Student: The target is SpoIIAA-like, from Desulfobaculum bizertense: MIERIVLPQNSEALAFRICEKVTKEEYLDVVRPAAEEAFSGDKKIPLFIEVEPGTSFEVAALFEDSFVALKFHGKISRAAFVADEAWIKNTVSVVKTVLRIDAQTFPHEQRLDAIQWVTQ

The starting minibinder is: QPAIFINFNGDEQETFQPFFEAVLEVIERVLDKLEENDDEDDEELYEEAEDELKSIEDQAAKLFEELAKKQQQ

Tutor: All structures and changes in binding here are computed, not measured.

Student: What does N9G+E35Q do?

Tutor: Predicted binding is unchanged. Loop residue Asn9 gives up its hydrogen bond to target Glu85, and in helix 1, Gln35 hydrogen-bonds to target Arg100 where Glu35 made a salt bridge. The starting design remains the reference.

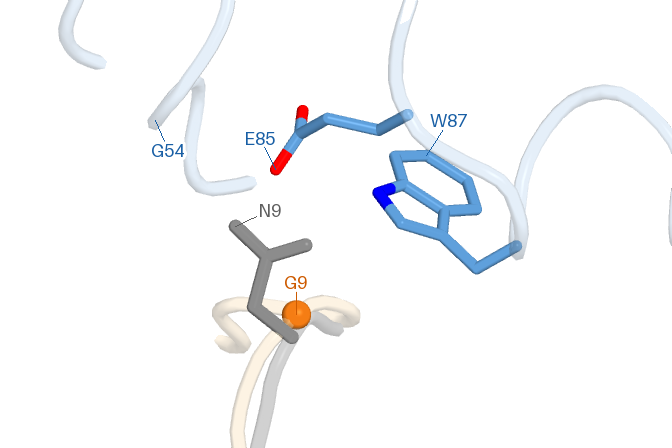
N9G near target Glu85 and Trp87, with the old side chain in gray, the new in orange and target residues in blue. Dashes in these pictures mark polar contacts in a single prediction; the text follows the consensus of the predictions, so the two can differ.

Student: And L31Y+E57R?

Tutor: This variant is predicted to be neutral. Tyr31 keeps the leucine's contacts and adds a hydrogen bond to the target's Ala69 backbone. In helix 2, Arg57 pairs with target Glu64 instead of target Lys24, trading one attraction and one repulsion for their opposites.

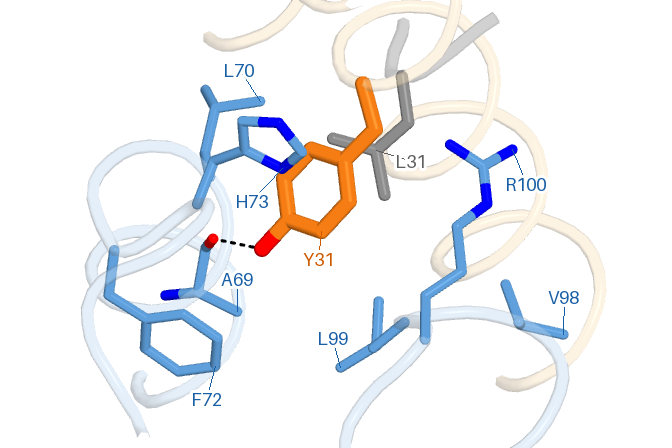
L31Y beside target Ala69, Leu70, His73 and Leu99.

Student: What about I6M+F8M, in the loop?

Tutor: Predicted affinity holds steady. Met6 retains the backbone hydrogen bond to target Phe57 and adds contact with target Val59, while Met8 keeps target Trp87 but loses Phe57 and Leu62.

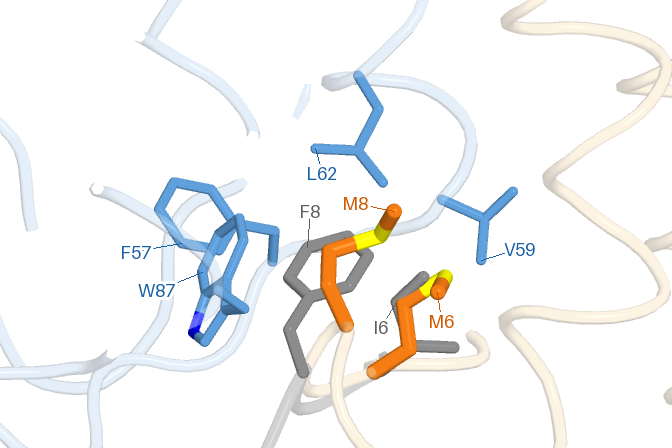
I6M and F8M with target Phe57, Val59, Leu62 and Trp87.

Student: How does A3H+F16I fare?

Tutor: It leaves predicted binding unchanged. His3, in the loop, adds a hydrogen bond to target Glu58. Ile16, in helix 1, still meets target Leu62 and Phe63, so a ring seems unnecessary there.

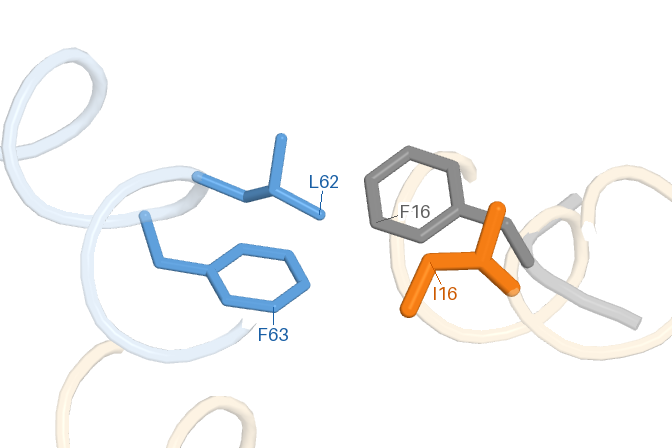
F16I against target Leu62 and Phe63.

Student: And L53I alone?

Tutor: The mutation is predicted to be neutral. This helix 2 side chain shifts from target Ser66 and Phe67 to Phe63, apparently an even exchange.

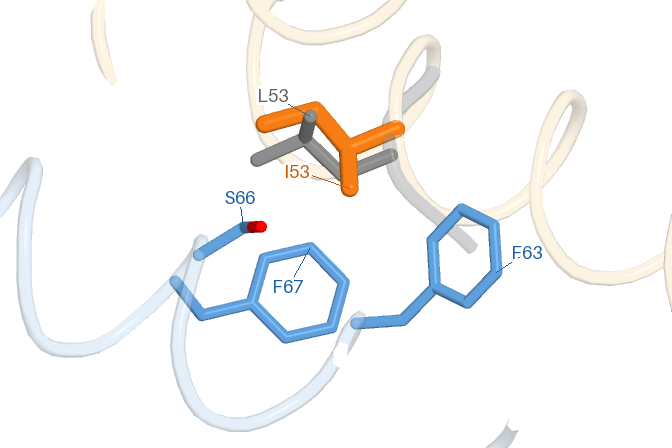
L53I near target Phe63, Ser66 and Phe67.

Student: What happens with E35D+Y46R?

Tutor: Predicted affinity stays level. The shorter Asp35 still reaches target Arg100. In helix 2, Arg46 hydrogen-bonds to the backbone of target Leu70, the residue Tyr46 rests against.

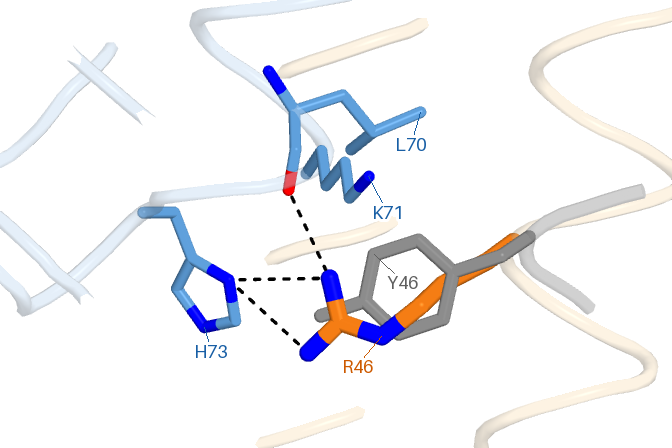
Y46R near target Leu70, Lys71 and His73.

Student: And I6L+L53A?

Tutor: Predicted binding is reduced. Leu6 moves from target Leu62 to Val59, Ala53 loses target Ser66, and binder Ile27 loses target Val98 and Leu99. Alanine may leave the interface underfilled, though either mutation could be responsible.

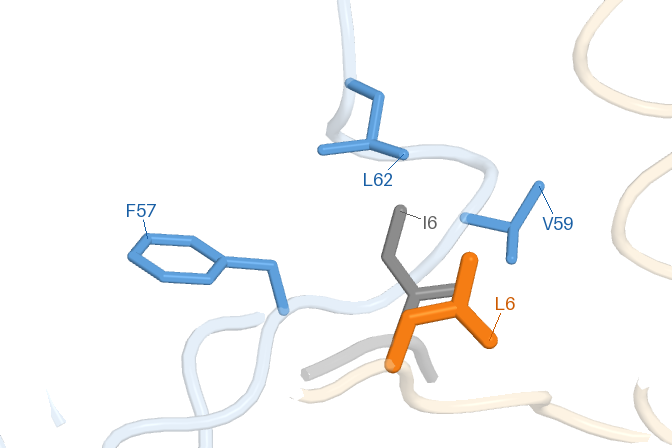
I6L with target Phe57, Val59 and Leu62.

Student: What about F19W+E50Y?

Tutor: The pair is predicted to be neutral. Trp19 in helix 1 still touches target Phe63, and Tyr50 in helix 2 still touches target Phe67. The larger side chains find no new partners.

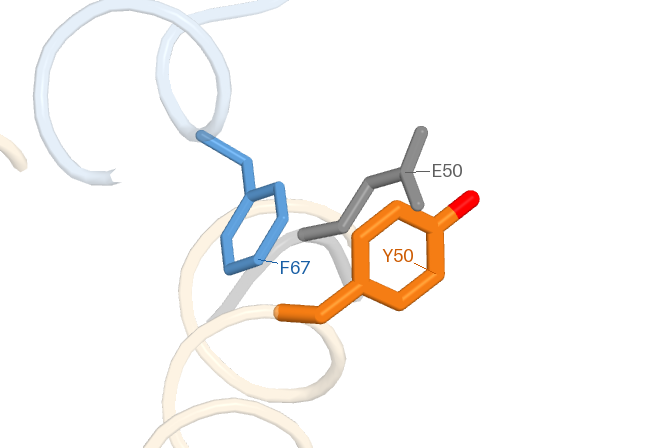
E50Y against target Phe67.

Student: What does K54R do?

Tutor: Predicted affinity rises. Lys54, in helix 2, has no stable target contact, whereas arginine forms a salt bridge with target Glu64 and lies against Phe67. Its longer reach and flat guanidinium group probably outweigh repulsion from target Lys24. This becomes the reference.

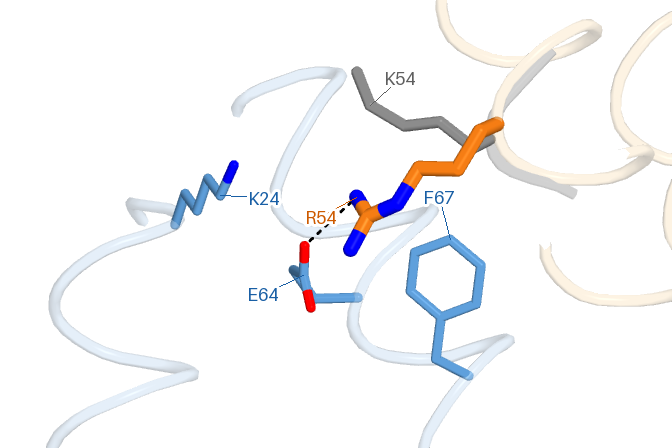
K54R among target Lys24, Glu64 and Phe67.

Student: And adding N7D+L53M?

Tutor: Predicted binding is improved, and both carry forward. Loop residue Asp7 only grazes target Ser56, and Met53 touches target Phe67 as leucine does, so the contacts don't explain the gain.

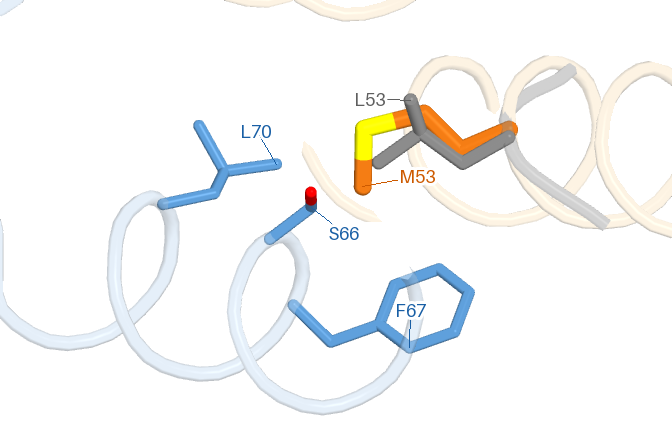
L53M near target Ser66, Phe67 and Leu70.

Student: How about D32Q+M53T+E57I?

Tutor: Predicted affinity falls sharply. Gln32, in helix 1, loses the salt bridge to target Arg100. Thr53 and binder Arg54 both leave target Phe67, while Ile57 adds target Val59. Lost charge pairing and thinner packing could both contribute.

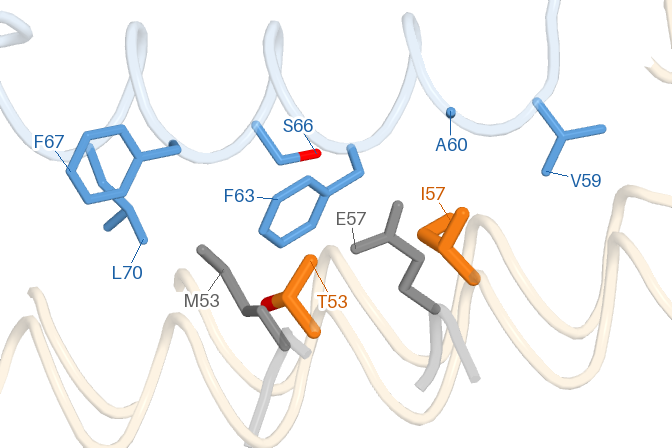
E57I and M53T facing target Val59, Phe63, Ser66 and Phe67.

Student: And I4K+V23H+I56V?

Tutor: This variant is predicted to be strongly deleterious. Lys4 keeps the loop's backbone hydrogen bond to target Val59 but loses the packing against it. At target Phe63, helix 1 now offers the more polar His23, and helix 2's Val56 hardly reaches. Together they plausibly weaken the hydrophobic cover.

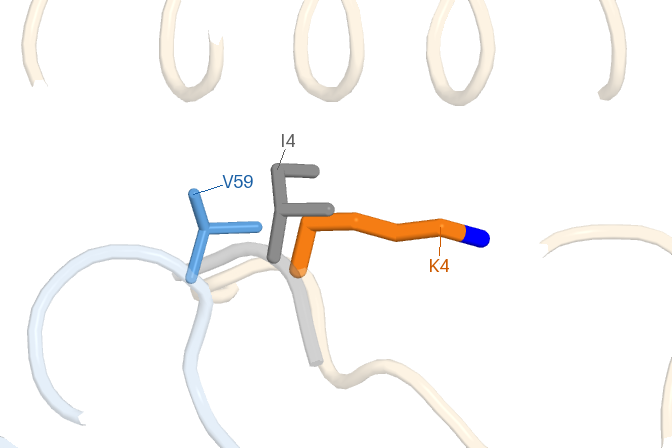
I4K beside target Val59.

Student: What about F8G+E50I?

Tutor: Predicted affinity increases greatly, making this the reference. Gly8 gives up the ring's packing on target Phe57, Leu62 and Trp87, but binder Asp7 gains contact with target Ser56 and a backbone hydrogen bond to Trp87. Glycine may let the loop settle, and isoleucine may suit target Phe67 better than glutamate does. Neither mutation is tested alone.

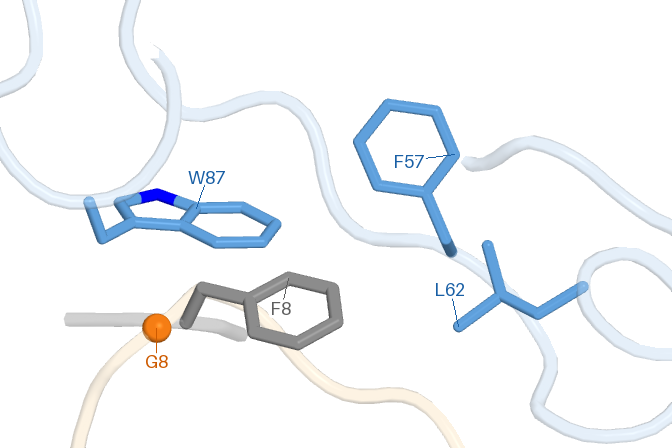
F8G near target Phe57, Leu62 and Trp87.

Student: And F5K+E40K+E57A?

Tutor: Predicted binding is greatly reduced. Loop residue Phe5 spans target Lys21, Thr23, Ser56, Phe57 and Glu58, but lysine keeps only Ser56. In helix 2, position 40 makes no lasting target contact either way, and Ala57 still touches target Phe63. The missing ring is one likely cause.

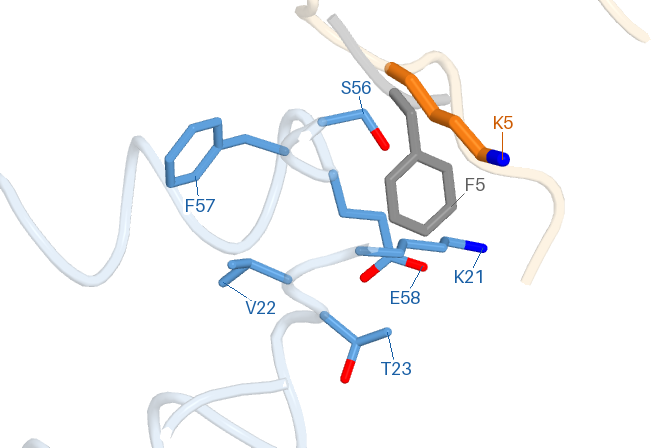
F5K near target Lys21, Thr23, Ser56, Phe57 and Glu58.

Student: What does F16M+L31F give?

Tutor: Predicted affinity decreases. Phe31 adds target Leu70, Val98 and Arg100, but Met16 loses target Leu62, and binder Phe20 loses target Thr91 and Val95. A local gain may come at the expense of helix 1's overall fit.

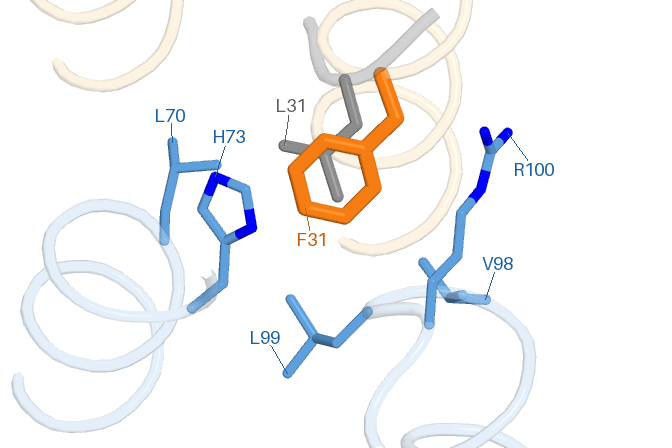
L31F among target Leu70, His73, Val98, Leu99 and Arg100.

Student: And I27V+E57M?

Tutor: It is predicted to be highly deleterious. Val27, in helix 1, keeps target Val98, and Met57 adds target Phe67, yet binder Arg54 loses its salt bridge and binder Ile56 leaves target Phe63. Every large drop so far replaces binder Glu57, but always alongside other mutations, and the variant with Arg57 is predicted to be neutral.

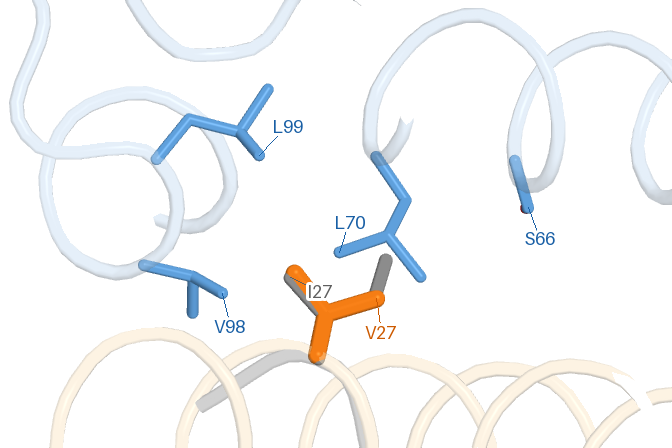
I27V near target Ser66, Leu70, Val98 and Leu99.

Student: What about L24F?

Tutor: Predicted binding is reduced. The ring, in helix 1, adds target Val94 to Val98, but binder Phe20 shifts onto target Leu62 and Phe63 while binder Phe16 loses both. The extra bulk seems to disturb neighboring packing.

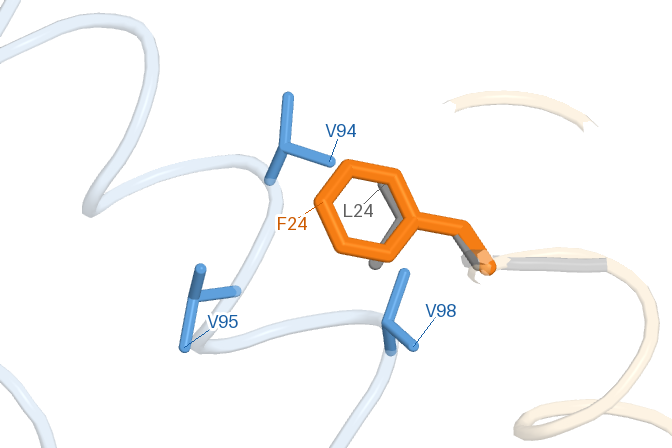
L24F beside target Val94, Val95 and Val98.

Student: And I6V+Y46I+A49G?

Tutor: This is predicted to be beneficial and becomes the reference. Val6 keeps its backbone hydrogen bond but loses target Leu62. In helix 2, Ile46 still touches target Leu70, and Gly49, like alanine, only brushes it. Binder Met53 gains target Leu70 and binder Leu34 gains target His73, although Arg54 loses its salt bridge. Smaller side chains may let the helices sit closer.

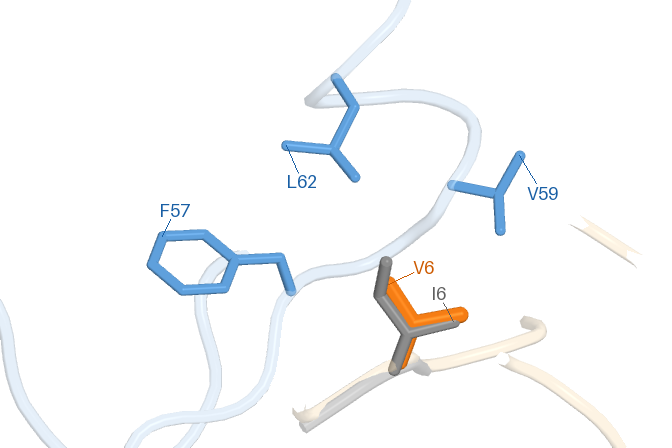
I6V with target Phe57, Val59 and Leu62.

Student: What does F5K do alone?

Tutor: Predicted affinity falls. Lysine again keeps only target Ser56. This isolates a cost of replacing Phe5, probably because a flexible, charged chain cannot cover the surface the ring does.

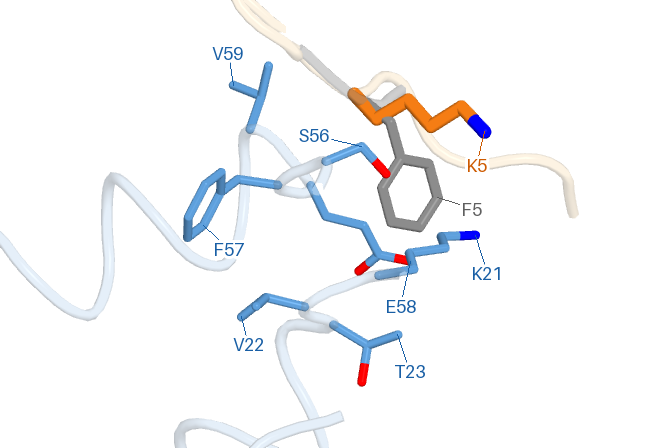
F5K with target Lys21, Thr23, Ser56, Phe57 and Glu58.

Student: Which design is best overall?

Tutor: The one combining I6V+N7D+F8G+Y46I+A49G+E50I+L53M+K54R. Its modelled interface is confident, and its predicted binding is far better than the starting design's: QPAIFVDGNGDEQETFQPFFEAVLEVIERVLDKLEENDDEDDEELIEEGIDEMRSIEDQAAKLFEELAKKQQQ

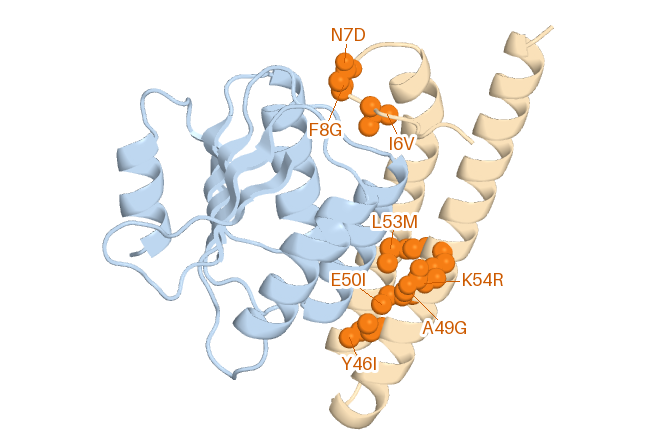
The final complex, with the target pale blue, the binder pale orange and side chains that differ from the start as orange spheres.

Student: So what does this target want from a binder?

Tutor: The predictions favor a loop whose backbone hydrogen-bonds to target Val59, Phe57 and Trp87 through binder positions 4, 6 and 7, with phenylalanine at 5.

They also favor close-fitting hydrophobic side chains on both helices. Binder Phe16, Val23 and Ile56 cover target Phe63, while Phe20, Leu24, Ile27 and Leu31 line target Val95, Val98 and Leu99. Binder Ile46, Ile50 and Met53 cover target Leu70 and Phe67. Arginine is preferred to lysine at 54, where it ends up against target Phe67 without its salt bridge. Binder Asp32 and Glu35 pair with target Arg100, though 35 appears tolerant.

The predictions argue against lysine at 5 and phenylalanine at 24. Less certainly, since these come in combinations, they disfavor small residues at 27, 53 and 56, polar ones at 4 and 23, and removing the charge at 32 or 57. Extra contacts from one side chain do not guarantee better predicted binding, so the fit of its neighbors needs checking too.